# Antibody Fv designs against a bacterial MoaD/ThiS family protein

Target, a bacterial MoaD/ThiS family protein: MQVNVKLLGWMREFLGDGIAHFDDKDFELAEGHTLGELINTLGFRTETPFMTMQNGDRVVDSVLDTTVIKDGDKIVFVPPLKGG

Starting Fv: VH: QVQLVQSGAEVKKPGASVKVSCKASGYTFTSGLLHWVRQAPGQGLEWMGTISPDDDYENYAQKFQGRVSMTRDTSTSTVYMELSSLRYEDTAVYYCARRSHYYINNTIPRLIQAFAYWGQGTLVTVSS VL: QSVLTQPASVSGSPGQSITISCTGTSSDIGDNDYLSWYQQHPGKAPKLMIYEVSKRPSGVSSRFSGSKSGNTASLTISGLQAEDEADYYCFSARGIFSFVFGGGTKLTVL

The site included helical residues W10, R12, E13 and F14, the loop from L15 to H21, and a patch spanning T41 to T48. VH D54 formed a salt bridge with R12, VH R99 with E13, and VH R98 with D17. VH L33, VH Y57, VL I96 and VL F97 surrounded W10, while CDR-H3 reached across to F27 and T41.

Every structure and binding outcome here was computed, not measured. Numbering is sequential along each chain, and residues without a VH or VL label belong to the target. The template is the best design at the time of each comparison.

## 1. VH positions 108 and 110

Two VH edits, I to H at position 108 and R to T at position 110, lowered predicted affinity. In the template, VH I108 lay against T41 and VH R110 hydrogen-bonded to its backbone. The histidine moved onto F27, which VH P109 no longer touched, and the threonine found no lasting partner. New contacts with F44 and R45 apparently did not compensate, though neither edit could be blamed individually.

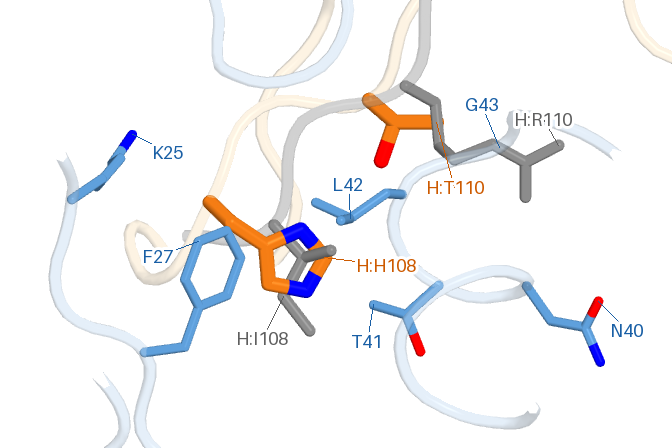
VH I to H at position 108 and R to T at position 110 near F27 and T41, with old side chains gray, new ones orange and target residues blue. In every panel, a dashed line is a polar contact in that particular model; a bond that most other predictions lack is treated as absent in the text.

## 2. VH position 109

The predicted outcome of P to V at position 109 of VH was a loss against the template. The proline had nestled among L15, G16, F27 and L42, whereas valine kept only L15. VH H101 also lost its hydrogen bond to D17. Both side chains are small and nonpolar, so the ring's shape or its restraint on CDR-H3 may have made the difference.

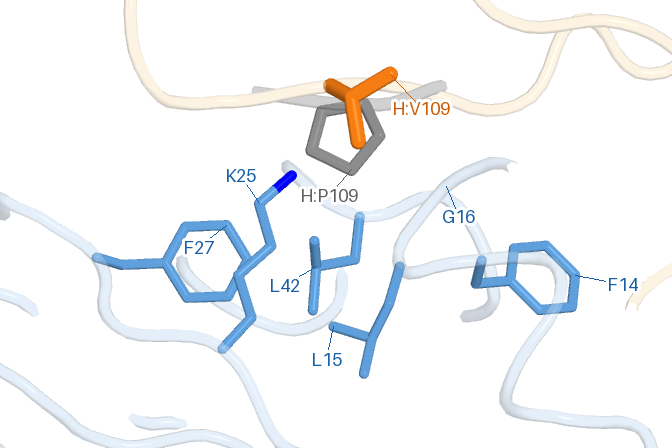
VH P to V at position 109, with L15, G16, F27 and L42.

## 3. VH position 110 and VL position 34

With R to K at position 110 of VH and Y to N at position 34 of VL, predicted association was on par with the template, which was retained. Lysine preserved the charge but only brushed N40 and T41, without arginine's backbone hydrogen bond. The asparagine gave up tyrosine's faint contact with G43. Neither interaction seemed essential at this stage.

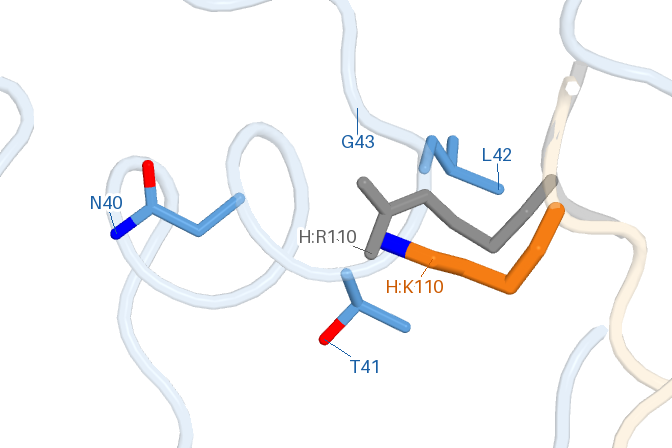
VH R to K at position 110, with N40 and T41.

## 4. VH position 101

Through H to V at position 101 of VH, the binder changed while its predicted affinity held steady. Histidine had lain along E13, G16 and D17, hydrogen-bonding to D17 and the E13 backbone. Valine, whose side chain cannot form such bonds, touched only G16. The bonds may have barely repaid the cost of displacing water. The template stayed unchanged.

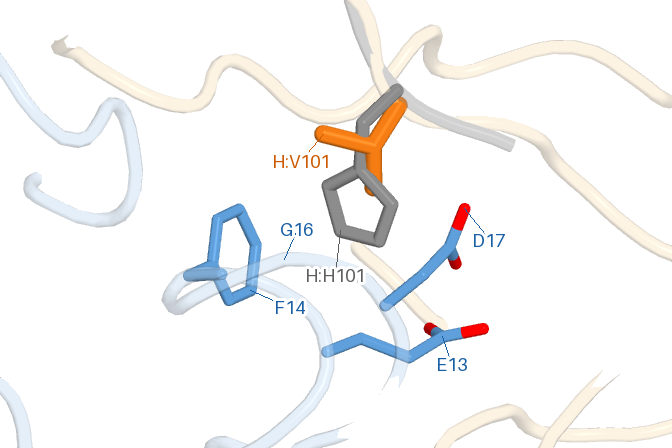
VH H to V at position 101, with E13, G16 and D17.

## 5. VH positions 28, 99, 101 and 111

This design combined T to Y at position 28, R to H at position 99, H to L at position 101 and L to H at position 111, all in VH, and was expected to bind far more weakly. It could not be placed reliably on the target. VH T28 had touched G18, and the other original residues converged on E13. Replacing the salt-bridging VH R99 with a mostly neutral histidine was a plausible cause, as was adding polarity beside F14, but neither was isolated.

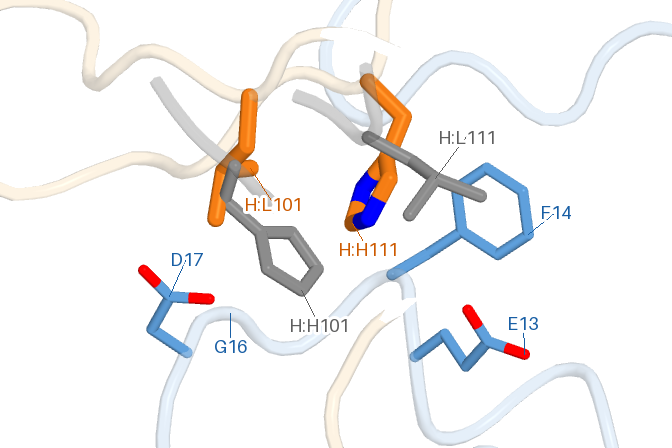
VH H to L at position 101 and L to H at position 111, with E13, F14, G16 and D17.

## 6. VH position 57

With Y to K at position 57 of VH, the modelled binder appeared to hold the target about as tightly, and the template was kept. Tyrosine had rested against W10 and K82, while lysine made no persistent contact. VH L33 and VH H101 loosened around E13, but new contacts arose with K25, F14 and T48, perhaps offsetting the losses.

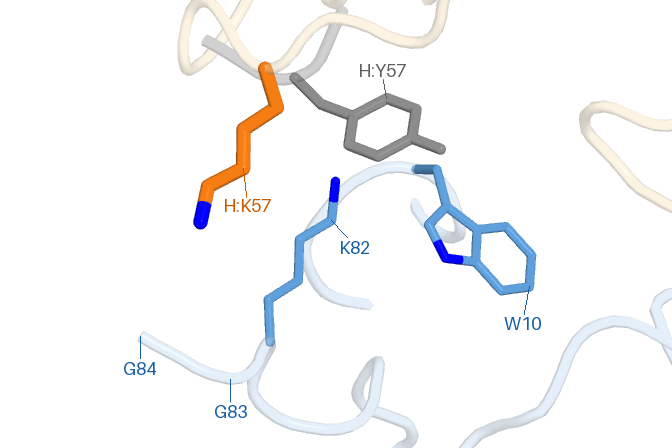
VH Y to K at position 57, with W10 and K82.

## 7. VH position 31

The edit S to L at position 31 of VH left predicted affinity flat and was not adopted. Serine had skimmed R12, E13, G18 and I19, and the larger leucine settled against R12 and I19. Contacts with K25 and T48 appeared elsewhere, but hydrogen bonds from VH D54 to H21 and from VH H101 to D17 disappeared, suggesting an even trade.

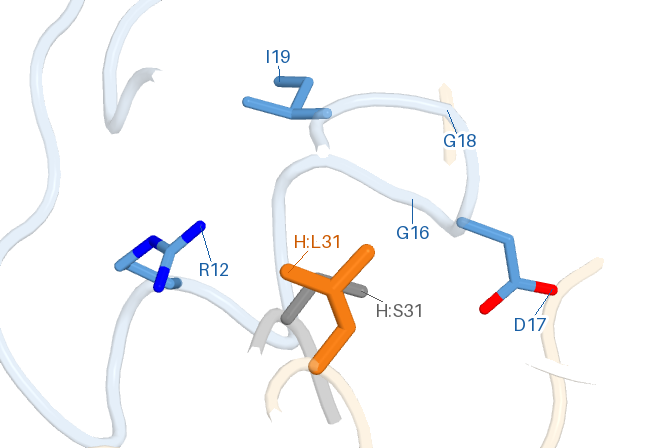
VH S to L at position 31, with R12, G18 and I19.

## 8. VH position 58

For E to Y at position 58 of VH, the computed binding outcome was a wash. Neither residue engaged the target consistently, which probably explained why exchanging a charge for an aromatic ring mattered so little. The template kept its glutamate.

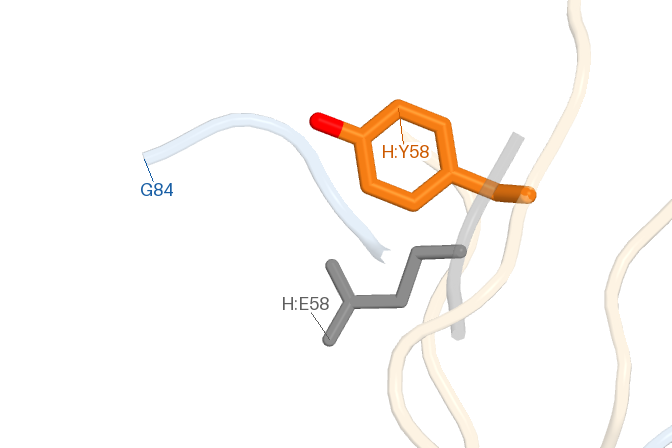
VH E to Y at position 58, with G84.

## 9. VH positions 33, 52, 103 and 110

For the VH carrying L to G at position 33, S to A at position 52, Y to W at position 103 and R to I at position 110, predicted association was less favorable than for the template. Glycine lost leucine's packing on W10 and E13 and its backbone bond to E13. Alanine, like serine, only grazed W10. Tryptophan lost tyrosine's hydrogen bond to the D17 backbone, and isoleucine leaned on T41 instead of bonding to it. Thinner cover over W10 may have contributed, but the edits were not separated.

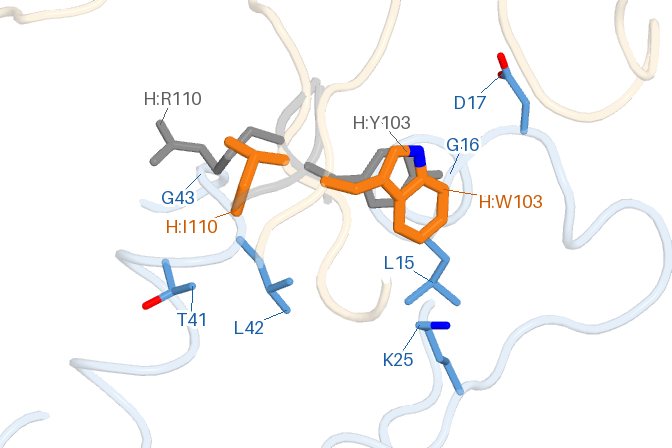
VH R to I at position 110 and Y to W at position 103, with D17, K25 and T41.

## 10. VH position 109 and VL position 94

The binder was modified through P to E at position 109 of VH and R to P at position 94 of VL, and its predicted affinity rose sharply. Glutamate gave up proline's nonpolar contacts with L15, F27 and L42 but stayed against G16, hydrogen-bonded to the D17 backbone and formed a salt bridge with K25. VL P94 lightly touched E47, where arginine had had no stable partner. The salt bridge offered the most direct explanation, although the VL proline might also have stiffened CDR-L3. Both edits entered the template.

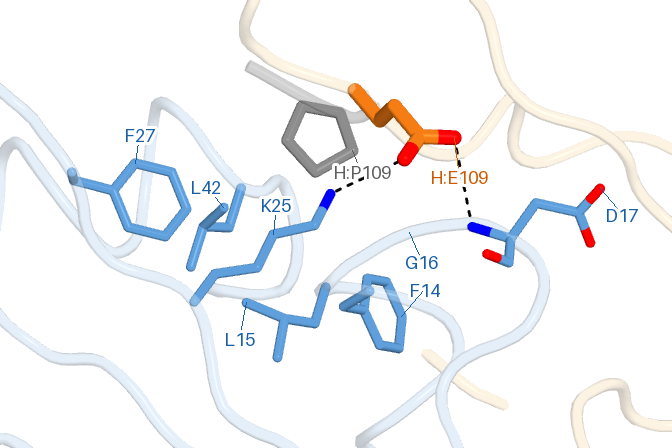
VH P to E at position 109, with G16, D17, K25 and F27.

## 11. VH positions 55, 57 and 111 and VL position 34

The VH edits D to S at position 55, Y to L at position 57 and L to I at position 111, together with Y to S at position 34 of VL, were predicted to weaken binding greatly. No dependable pose emerged. In the template, VH D55 sat loosely near R12, VH Y57 covered W10 and G83, VH L111 covered E13 and F14, and VL Y34 hydrogen-bonded to the G43 backbone. Disturbing these supports together may have been too much.

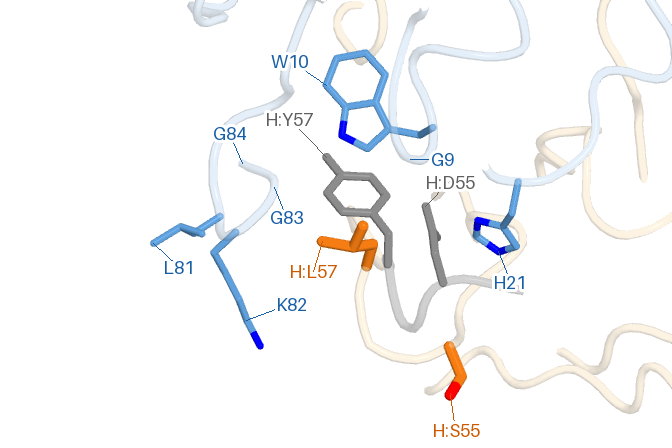
VH Y to L at position 57 and D to S at position 55, overlaid on the template's pose, with W10, H21 and G83.

## 12. VH position 57

With Y to M at position 57 of VH, the binder appeared to bind less tightly in the model. Methionine retained W10 but lost G83, despite a new backbone hydrogen bond between VH D56 and K82. A flat ring may have suited this surface better than a flexible chain. Since lysine had been tolerated in the starting design, any such preference seemed to depend on the surrounding interface.

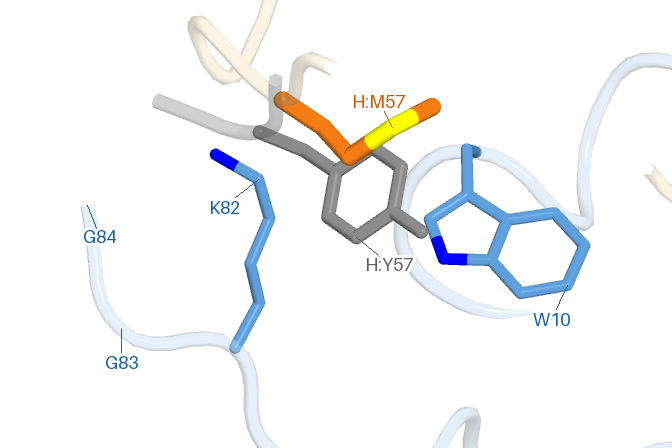
VH Y to M at position 57, with W10 and G83.

## 13. VH position 101

Predicted affinity went down after H to Y at position 101 of VH. Tyrosine reproduced histidine's hydrogen bonds to the E13 and G16 backbones and its packing along E13, G16 and D17. The local contacts therefore did not explain the decline, and the only clue was that VH L33 stopped packing against W10.

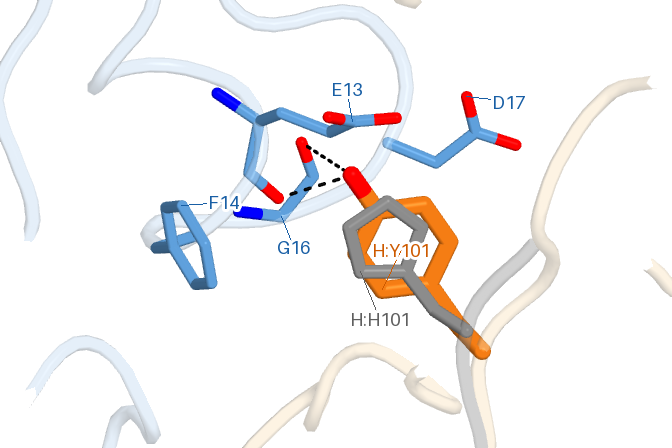
VH H to Y at position 101, with E13, G16 and D17.

## 14. VH positions 54, 55, 101 and 109

The predicted result of D to N at position 54, D to L at position 55, H to L at position 101 and E to Y at position 109, all in VH, was a large loss. The modelled complex was too uncertain to read. The edits removed the acidic partners of R12 (VH D54) and K25 (VH E109), another acid near R12, and the side chain that bonded to the E13 and G16 backbones. Lost charge complementarity was a likely cause, though no single edit could be held responsible.

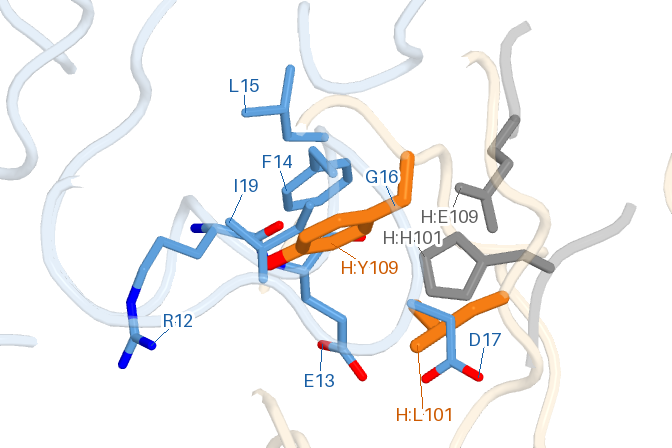
VH E to Y at position 109 and H to L at position 101, overlaid on the template's pose, with E13, G16 and D17.

## 15. VL position 96

For the binder carrying I to F at position 96 of VL, predicted association was favored over the template. Isoleucine had touched W10, F14, F44 and T48. Phenylalanine kept those contacts and extended to M11, T46 and F50, probably filling this aromatic-lined pocket more completely. The edit was carried forward.

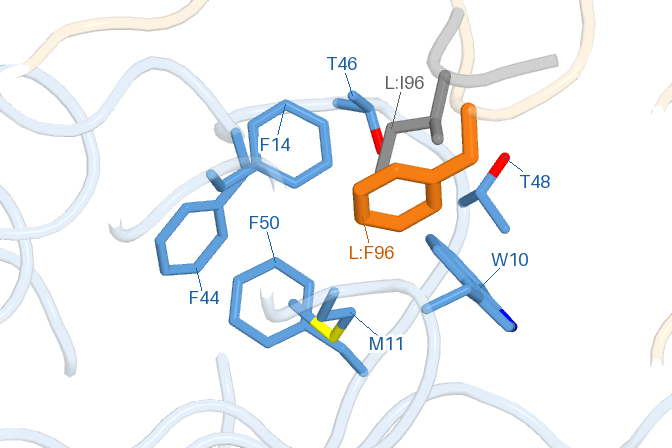
VL I to F at position 96, with W10, M11, F14, F44 and F50.

## 16. VH position 109

When E to D at position 109 of VH was introduced, predicted affinity fell. Aspartate kept the G16 contact and the hydrogen bond to the D17 backbone but lost the K25 salt bridge, presumably because it was a methylene shorter. VH D54 also lost a backbone bond to H21. Reach evidently mattered as well as charge, and glutamate stayed.

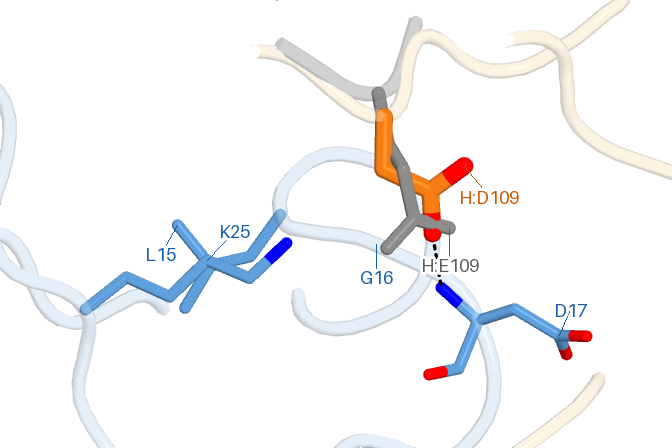
VH E to D at position 109, with G16, D17 and K25.

## 17. VH positions 34 and 101 and VL positions 96 and 98

The VH edits L to I at position 34 and H to Y at position 101, with the VL edits F to H at position 96 and S to R at position 98, were expected to strengthen binding. VL H96 exchanged phenylalanine's pocket contacts for hydrogen bonds to the T46 and T48 backbones, also packing against E47 and bonding to it through its own backbone. VH Y101 kept histidine's hydrogen bonds and added packing on E13, while VH S31 shifted from G18 toward R12. VH position 34 and VL position 98 had no stable target contact before or after.

Because VH Y101 alone had been unfavorable on an earlier template, the gain probably came from the other edits or their combination. All were carried forward.

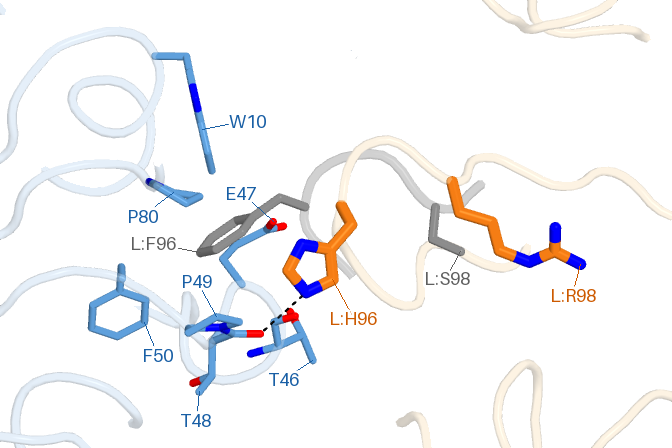
VL F to H at position 96 and S to R at position 98, with W10, T46, E47 and T48.

## What the predictions favor at this site

Design 17 was the best overall, with a confidently modelled interface and predicted binding far stronger than at the start. It carried VH I34, VH Y101, VH E109, VL P94, VL H96 and VL R98.

Final Fv: VH: QVQLVQSGAEVKKPGASVKVSCKASGYTFTSGLIHWVRQAPGQGLEWMGTISPDDDYENYAQKFQGRVSMTRDTSTSTVYMELSSLRYEDTAVYYCARRSYYYINNTIERLIQAFAYWGQGTLVTVSS VL: QSVLTQPASVSGSPGQSITISCTGTSSDIGDNDYLSWYQQHPGKAPKLMIYEVSKRPSGVSSRFSGSKSGNTASLTISGLQAEDEADYYCFSAPGHFRFVFGGGTKLTVL

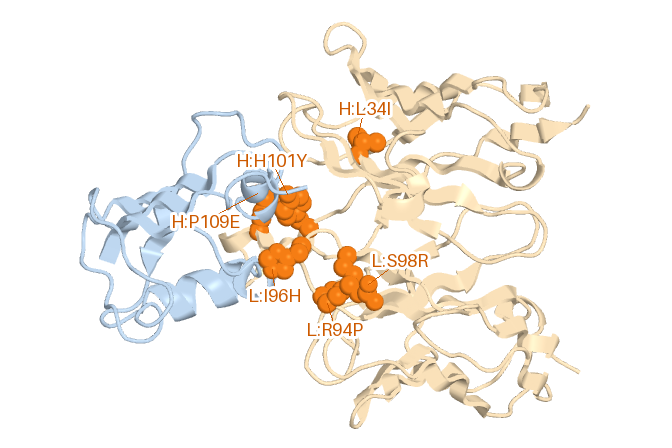
The final complex, with the target pale blue, the binder pale orange and side chains that differ from the start as orange spheres.

The predictions favored opposite charges facing the target's charged residues: VH D54 and VH D55 at R12, VH R99 at E13, VH R98 at D17, and an acid long enough to reach K25 from VH position 109. The evidence was most direct for that glutamate, since the other pairs were never tested singly.

They also favored retaining nonpolar or aromatic cover over W10 and F14, supplied by VH L33, VH Y57, VH L111 and VL F97. VL position 96 accommodated either phenylalanine filling the pocket or, alongside other edits, histidine bonding to the T46 and T48 backbones. VH position 101 was context-dependent, and the edits at VH positions 31 and 58 made little difference.

The predictions argued against valine or aspartate at VH position 109, methionine at VH position 57 and, most strongly, removing several salt bridges or packing supports at once.